# Editing a nanobody against a histidine kinase domain

The target was a Chloroflexota protein containing a signal transduction histidine kinase dimerisation/phosphoacceptor domain; the sequence may cover only part of that protein.

Target: MEGAENSTTYPLSADTGALRRLRHEIEDTRASIVASQSLWPSANDLLNSLQHDLRTQVGNIMACVYMLETEYELPSPQTELVSIIEESADRILSKLEEARAAQERVKG

Starting nanobody: QVQLQESGGGLVQPGGSLRLSCAASGSGYRITIMGWYRQAPGKQREQVATINKLGETDYADSVKGRFTISRDNAKNTVYLQMNSLKPEDTAVYYCNAIAYGRGGEEGDSWGQGTQVTVSS

Predicted starting complex, target first:
């Protein structure tokens, strides 16, 4: 799943192979979910891990925005695109903070 | 690293108003979310209000309609207008800022706090 989306069109004889791969991925996903529940004894632990991963990606986006804004002379249409990217990252972070605050209110 | 300087706390009668200010400084950081938290004696610190660079806000239910957060992005300064103050609003109020450095490292900075006391 994390690899590129497998959008390949299959011949009819290959449909059985695609179904086997899909079934295998479903079982791997199910096993991963079960292992995750065993390793994270509460929903808060799972959400904290997800928040950390997402905040790392926000950081990567912000670094790219910084590079684009300071290391290049972008034309006006491209600077507007960079601004949209930055605003989207800001909104993602705001949602993560709202989720964290909600977790804190129900914790305990 | 981002440094935060709070001001505006004090003693006020119930029903009164106060305005808190917090200025953020620090080169090399993009400040994204600023906010106010409070801690009453014997209680855990709780979120009061947050605001992002777009002006989108989030409030604790206990302060909705009475408190207003606002932000001056050019000055990296956040304000908390506190109206209709109640004794349960008595707490130390802390400014908070979330920022990202040039390499994408997240910083979470806190001020030293300003006392708000609502009492007859």
């Amino acid at each position: 799943m994390e690899g590129a989306e497998n959008s390949t069109t299959y011949p009819l004889s290959a449909d059985t192979g695609a179904l086997r791969r899909l079934r295998h991925e479903i079982e791997d996903t199910r096993a991963s979910i079960v292992a995750s529940q065993s390793l994270w004894p509460s929903a808060n632990d799972l959400l904290n891990s997800l928040q950390h991963d997402l905040r790392t990606q926000v950081g990567n986006i912000m670094a790219c925005v910084y590079m684009l804004e300071t290391e290049y002379e972008l034309p006006s249409p491209q600077t507007e695109l960079v601004s949209i990217i930055e605003e989207s990252a800001d909104r993602i972070l705001s949602k993560l903070e709202e989720a964290r605050a909600a977790q804190e209110r129900v914790k305990g | 690293q981002v440094q935060l300087q709070e001001s505006g706390g004090g003693l006020v009668q119930p029903g009164g108003s106060l305005r808190l200010s917090c200025a953020a400084s620090g080169s090399g950081y993009r400040i994204t979310i600023m906010g106010w938290y409070r801690q009453a004696p014997g209680k855990q610190r709780e979120q009061v209000a947050t605001i992002n660079k777009l002006g989108e806000t989030d409030y604790a239910d206990s302060v909705k309609g009475r408190f207003t957060i606002s932000r001056d992005n050019a000055k990296n300064t956040v304000y908390l207008q506190m109206n209709s103050l109640k004794p349960e609003d008595t707490a130390v109020y802390y400014c908070n800022a979330i920022a990202y450095g040039r390499g994408g490292e997240e910083g979470d900075s806190w001020g030293q706090g300003t006392q708000v006391t609502v009492s007859s």

Numbering runs sequentially along each chain, without an antibody scheme. All structures and binding outcomes here were computer predictions, not measurements.

## The site

The site was largely helical. The target's Val58, Gly59, Met62 and Leu93 offered nonpolar surface, while its Glu69, Glu86, Glu87, Asp90, Glu97 and Glu98 supplied negative charge and its Arg55 and Arg91 positive charge. The nanobody met it with all three binding loops, CDR1, CDR2 and CDR3.

## Mutant 1: G104S

The binder's Gly104, in CDR3, grazed the target's Gly59 and Ala63. Next to the starting design, the G104S variant was predicted to bind worse.

Ser104 packed against and hydrogen-bonded to the target's Asn60, and binder Arg102 gained a salt bridge to target Glu71. However, Arg102 lost its hydrogen bond to target Tyr66, and binder Tyr100 left target Val58. Even a small side chain may have displaced the loop, so the edit was dropped.

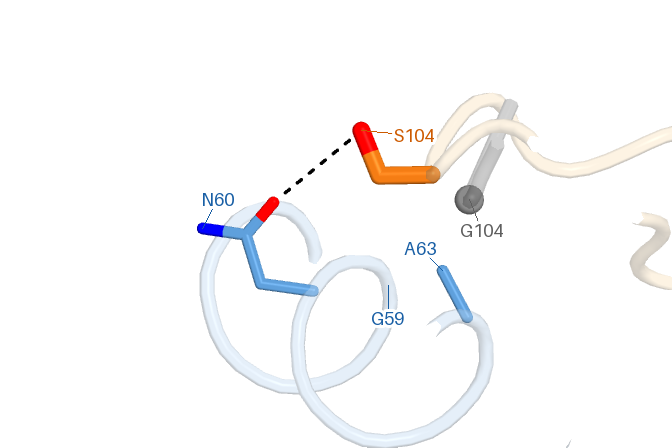
G104S beside target Gly59, Asn60 and Ala63, with the old side chain gray, the new one orange and target residues blue. In every panel, a dashed line is a polar contact in that particular model; only those that persist from model to model count as bonds in the text.

## Mutant 2: I33K and Y100W

The binder's Ile33, in CDR1, rested on target Leu93, Ser94 and Glu97, and its Tyr100, in CDR3, on target Val58, Gly59 and Met62. When I33K and Y100W were applied, modelled binding weakened.

Lys33 traded its packing for a salt bridge to Glu97, while Trp100 reached target Arg55 and Leu93 but left Val58. CDR2 shifted its contacts toward target Asp90, and binder Asn52 lost its hydrogen bond to Ser94. Either edit could have disturbed the fit, and neither was kept.

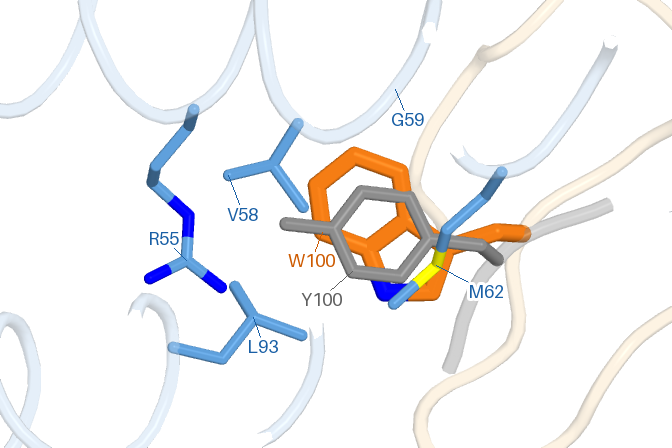
Y100W with target Arg55, Val58, Gly59, Met62 and Leu93.

## Mutant 3: Y100K and G104P

In the binder's CDR3, Tyr100 covered the nonpolar patch around target Met62, and Gly104 lay near target Gly59 and Ala63. Given Y100K and G104P, predicted binding dropped sharply.

No reliable pose emerged. Lysine would put a charge on nonpolar surface and proline would restrict the backbone, but their effects could not be separated. The starting design remained the best so far.

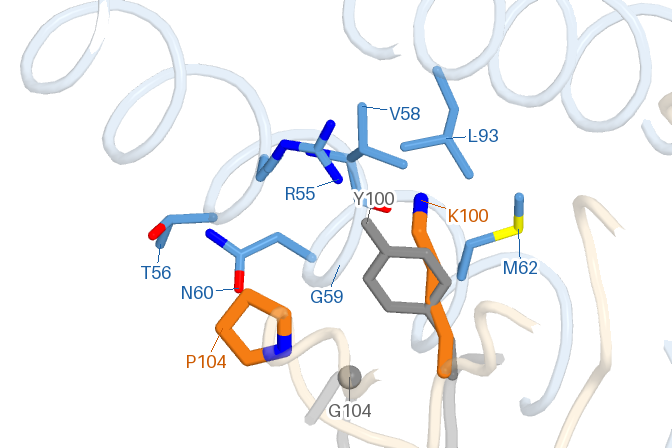
Y100K and G104P laid onto the earlier design's pose, near target Val58, Gly59, Asn60 and Met62.

## Mutant 4: K53F and I98L

The binder's Lys53, in CDR2, formed a salt bridge with target Glu86, and its Ile98, in CDR3, leaned on target Glu97. With K53F and I98L, the binder was expected to bind far worse.

The model could not place this variant with confidence. Phenylalanine cannot form a salt bridge, and leucine branches differently from isoleucine, so both may have contributed. Both were discarded.

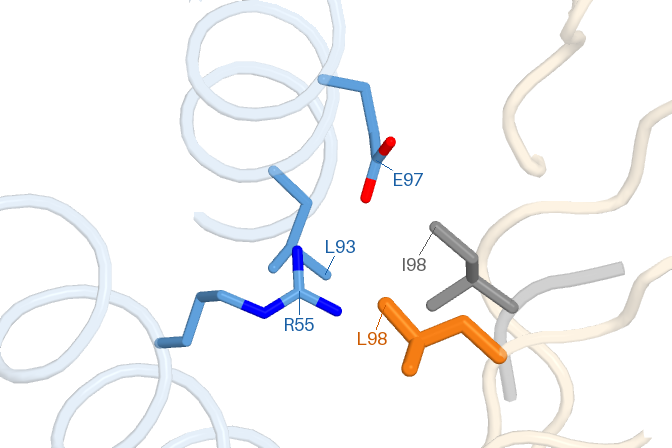
I98L with target Arg55, Leu93 and Glu97.

## Mutant 5: Y100F

The ring of binder Tyr100 lay on target Val58, Gly59 and Met62. In this model, Y100F appeared to leave the binder better at binding the target.

Phe100 kept those contacts and added target Leu93. Removing the hydroxyl probably suited this nonpolar patch, even though binder Glu106 now sat near the like-charged target Glu97. This became the best design so far.

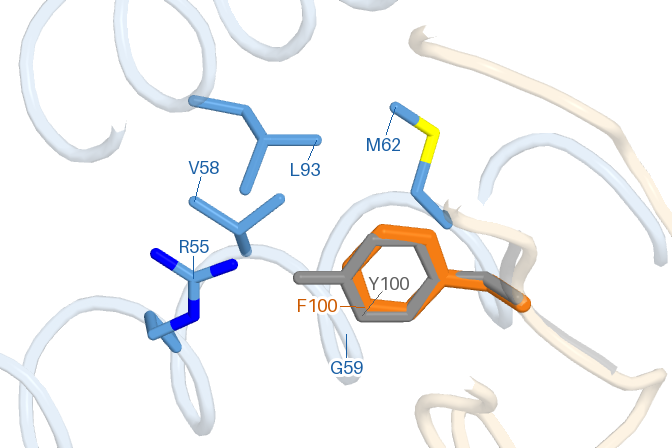
Y100F with target Arg55, Val58, Gly59, Met62 and Leu93.

## Mutant 6: D58N and D108S

The binder's Asp58, in CDR2, pressed against target Glu98, bringing negative charges together; its Asp108, in CDR3, had no lasting target contact. Next to the best design so far, the variant with D58N and D108S was predicted to bind better.

Asn58 kept the packing and hydrogen-bonded to Glu98, while Ser108 still made no steady contact. Relief of repulsion at position 58 was a plausible reason, but both edits removed negative charge near an acidic target, and neither was tested alone. Both were carried forward with Y100F.

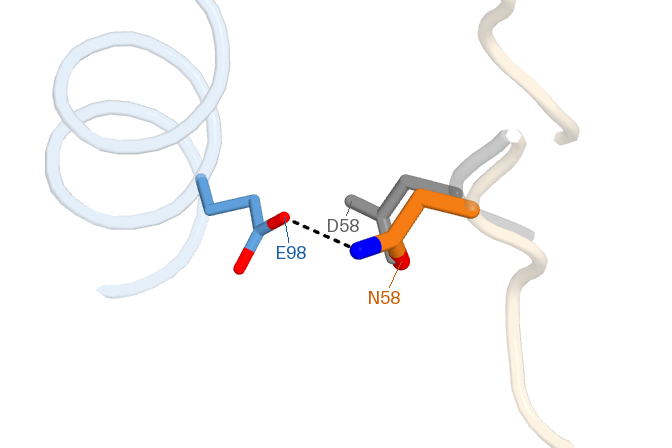
D58N beside target Glu98.

## Mutant 7: I33L and L54V

Binder Ile33 touched target Leu93, Ser94 and Glu97, and binder Leu54, in CDR2, touched target Glu87 and Arg91. When I33L and L54V were applied, computed binding persisted essentially unchanged.

Leu33 lost Leu93 and Val54 lost Arg91, but binder Ile98 picked up Leu93 and binder Thr32 reached target Asp90. The gains may have offset the losses. The pair was not adopted.

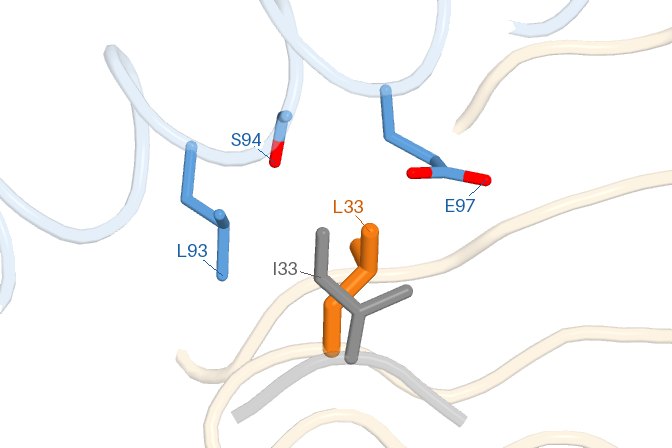
I33L with target Leu93, Ser94 and Glu97.

## Mutant 8: G103D

The binder's Gly103, in CDR3, only brushed target Ala63. Given G103D, predicted binding stayed about level.

Asp103 touched Ala63 just as lightly, suggesting that this position had room for a side chain but offered aspartate no partner. Glycine was retained.

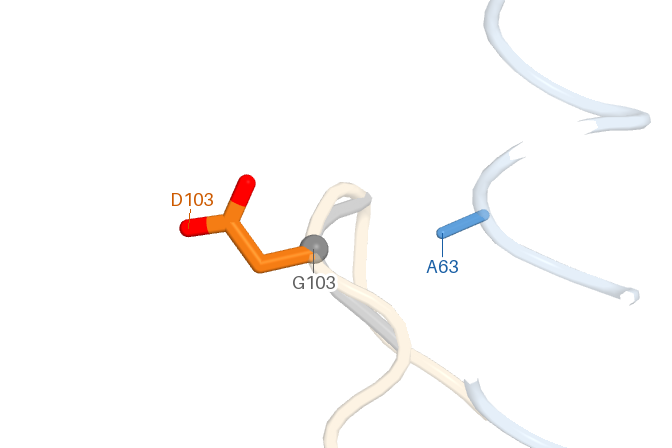
G103D beside target Ala63.

## Mutant 9: G104L

Binder Gly104 made glancing contact with target Gly59 and Ala63. With G104L, the binder was expected to bind far worse.

No dependable pose was found, and the edit was rejected. Together with the serine and proline variants, this suggested that position 104 needed glycine's small size or backbone freedom.

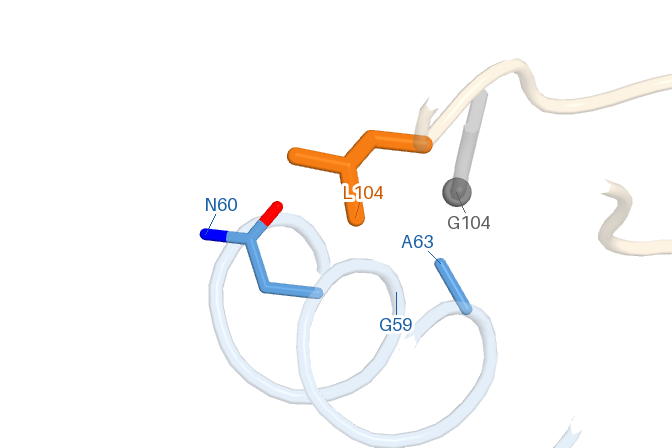
G104L near target Gly59, Asn60 and Ala63.

## Mutant 10: K53N

Binder Lys53 paired its positive charge with target Glu86. In this model, K53N appeared to leave the binder worse at binding.

Asn53 lost the salt bridge and scarcely reached target Asp90. Binder Arg30, in CDR1, also exchanged its bridge to target Glu69 for one to Asp90. A short, neutral amide probably served this acidic stretch less well, so lysine stayed.

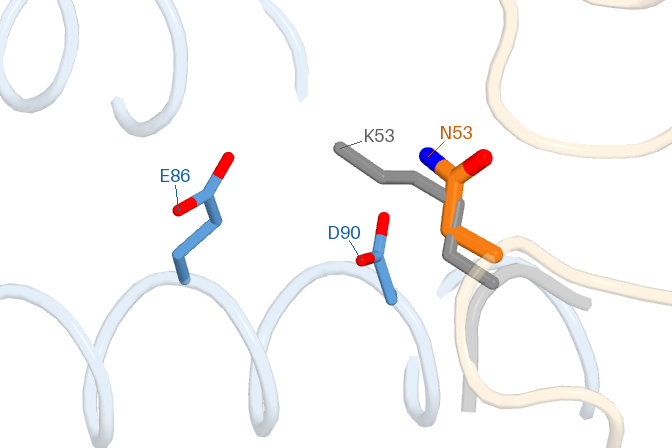
K53N with target Glu86 and Asp90.

## Mutant 11: E56W and R102L

The binder's Glu56, in CDR2, formed a salt bridge with target Arg91, and its Arg102, in CDR3, a hydrogen bond with target Tyr66; each also packed against its partner. Next to the best design so far, the variant with E56W and R102L was predicted to bind worse.

Trp56 and Leu102 preserved the packing but lost the polar bonds. Packing alone seemed insufficient at one or both positions, and the pair was dropped.

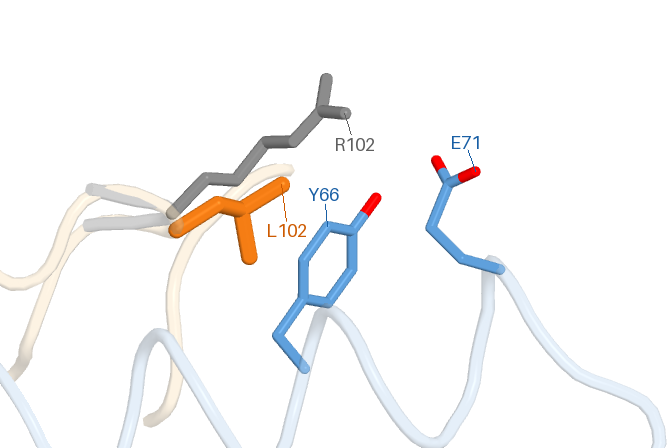
R102L with target Tyr66 and Glu71.

## Mutant 12: N52Q

The binder's Asn52, in CDR2, hydrogen-bonded to target Ser94. When N52Q was applied, modelled binding weakened greatly.

Gln52 touched Ser94 without the hydrogen bond. Binder Leu54 and Glu56 stopped packing against target Arg91, and binder Ile98 against target Glu97. The extra methylene probably pushed neighbouring residues out of place, so asparagine stayed.

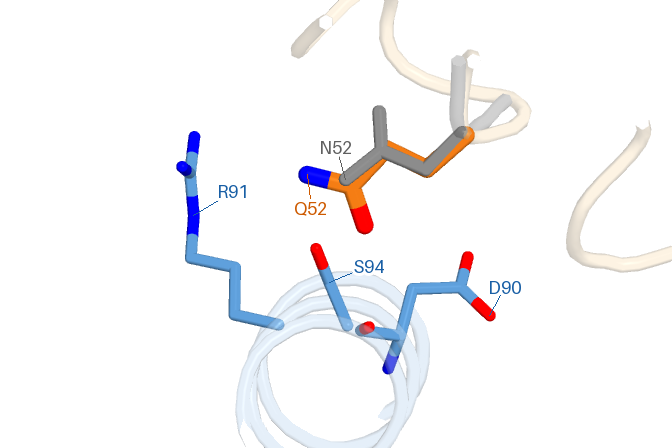
N52Q with target Asp90, Arg91 and Ser94.

## Mutant 13: K53N and I98L

Binder Lys53 bridged to target Glu86, and binder Ile98 lay against target Glu97. Given K53N and I98L, predicted binding dropped steeply.

The changes seen with K53N alone recurred. In addition, Leu98 moved from Glu97 to target Leu93, and binder Phe100 lost target Val58. Since K53N alone had cost less, I98L apparently added harm, perhaps by unsettling CDR3. Neither edit was kept.

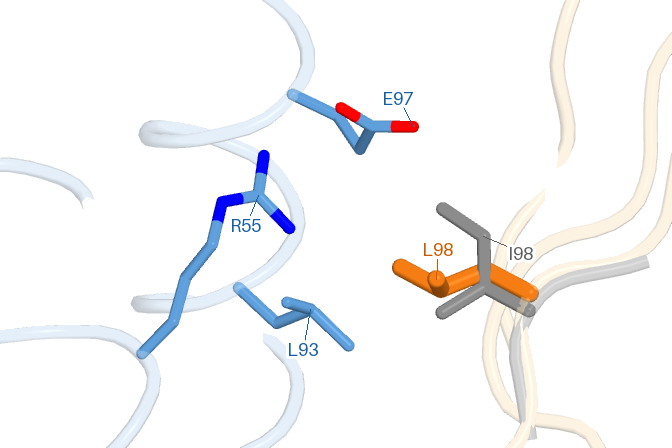
I98L with target Arg55, Leu93 and Glu97.

## Mutant 14: L54K and I98V

Binder Leu54 rested against target Glu87 and Arg91, and binder Ile98 against target Glu97. With L54K and I98V, the binder was expected to bind much worse.

Lys54 gained a salt bridge to Glu87 but sat close to the positive Arg91. Val98, like Leu98, traded Glu97 for target Leu93. Repulsion, altered packing or both may have outweighed the bridge and new CDR2 contacts with target Asp90. The pair was discarded.

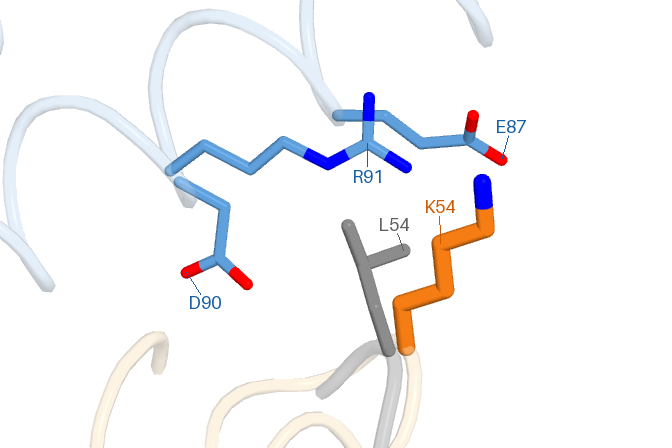
L54K with target Glu87, Asp90 and Arg91.

## Mutant 15: T32S and N52E

The binder's Thr32, in CDR1, touched target Leu93, and its Asn52 hydrogen-bonded to target Ser94. In this model, T32S and N52E appeared to leave the binder far worse at binding.

Ser32 exchanged Leu93 for a hydrogen bond to target Asp90. Glu52 still bonded to Ser94, yet binder Leu54 and Glu56 again lost their packing on target Arg91. This echo of N52Q suggested that length mattered at position 52, although the added charge or T32S may have contributed. Neither edit was retained.

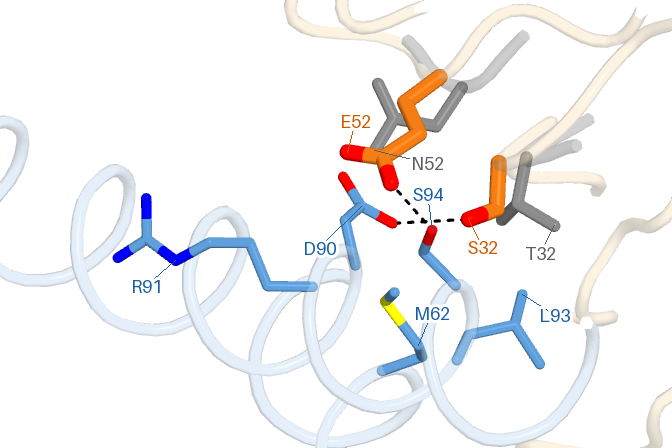
T32S and N52E with target Met62, Asp90, Arg91, Leu93 and Ser94.

## Mutant 16: T32I

Binder Thr32 sat against target Leu93. Next to the best design so far, the T32I variant was predicted to bind worse.

Ile32 kept Leu93 and added target Met62 and Asp90, so the contacts did not readily explain the decline. Threonine stayed.

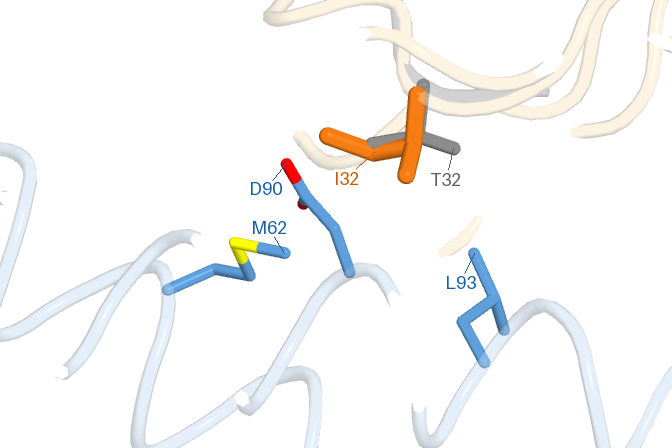
T32I with target Met62, Asp90 and Leu93.

## The final design

The best design overall was mutant 6, carrying Y100F, D58N and D108S. It was predicted to bind far better than the start, with moderate confidence in the modelled interface.

Final sequence: QVQLQESGGGLVQPGGSLRLSCAASGSGYRITIMGWYRQAPGKQREQVATINKLGETNYADSVKGRFTISRDNAKNTVYLQMNSLKPEDTAVYYCNAIAFGRGGEEGSSWGQGTQVTVSS

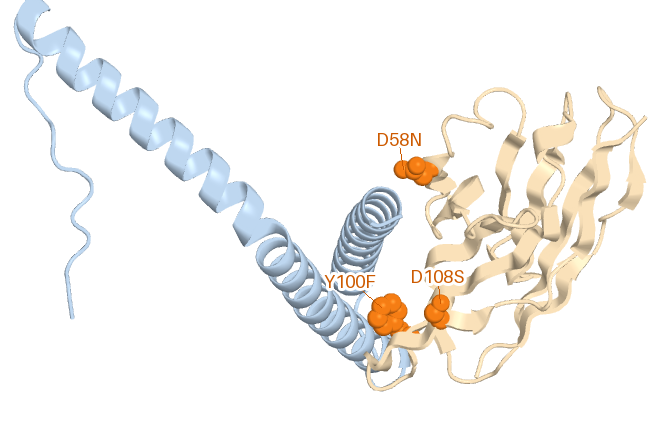
The final complex, with the target pale blue, the binder pale orange and the side chains that differ from the start as orange spheres.

## What this target wanted

The predictions favored phenylalanine at binder position 100, over the target's Val58, Gly59, Met62 and Leu93. Nearby, they favored threonine at 32 against Leu93 and isoleucine at 98 against target Glu97. Positions 33 and 54 tolerated a paired swap to similar aliphatic residues.

Around this core, the favored design matched polar partners: binder Lys53 with target Glu86, Glu56 with target Arg91, Arg102 with target Tyr66, and the short Asn52 with target Ser94. A neutral Asn58 facing target Glu98 was favored in combination with Ser108. The binder's Arg30 also bridged to target Glu69 and Glu86, its Glu106 to target Arg55, and its framework Tyr37 hydrogen-bonded to target Arg100, though none of these was edited.

The predictions argued against replacing binder Gly104, lengthening residue 52 or removing the charge at 53, and probably against reshaping Ile98 or placing like charges together. New contacts alone did not ensure better predicted binding, especially when existing ones were displaced.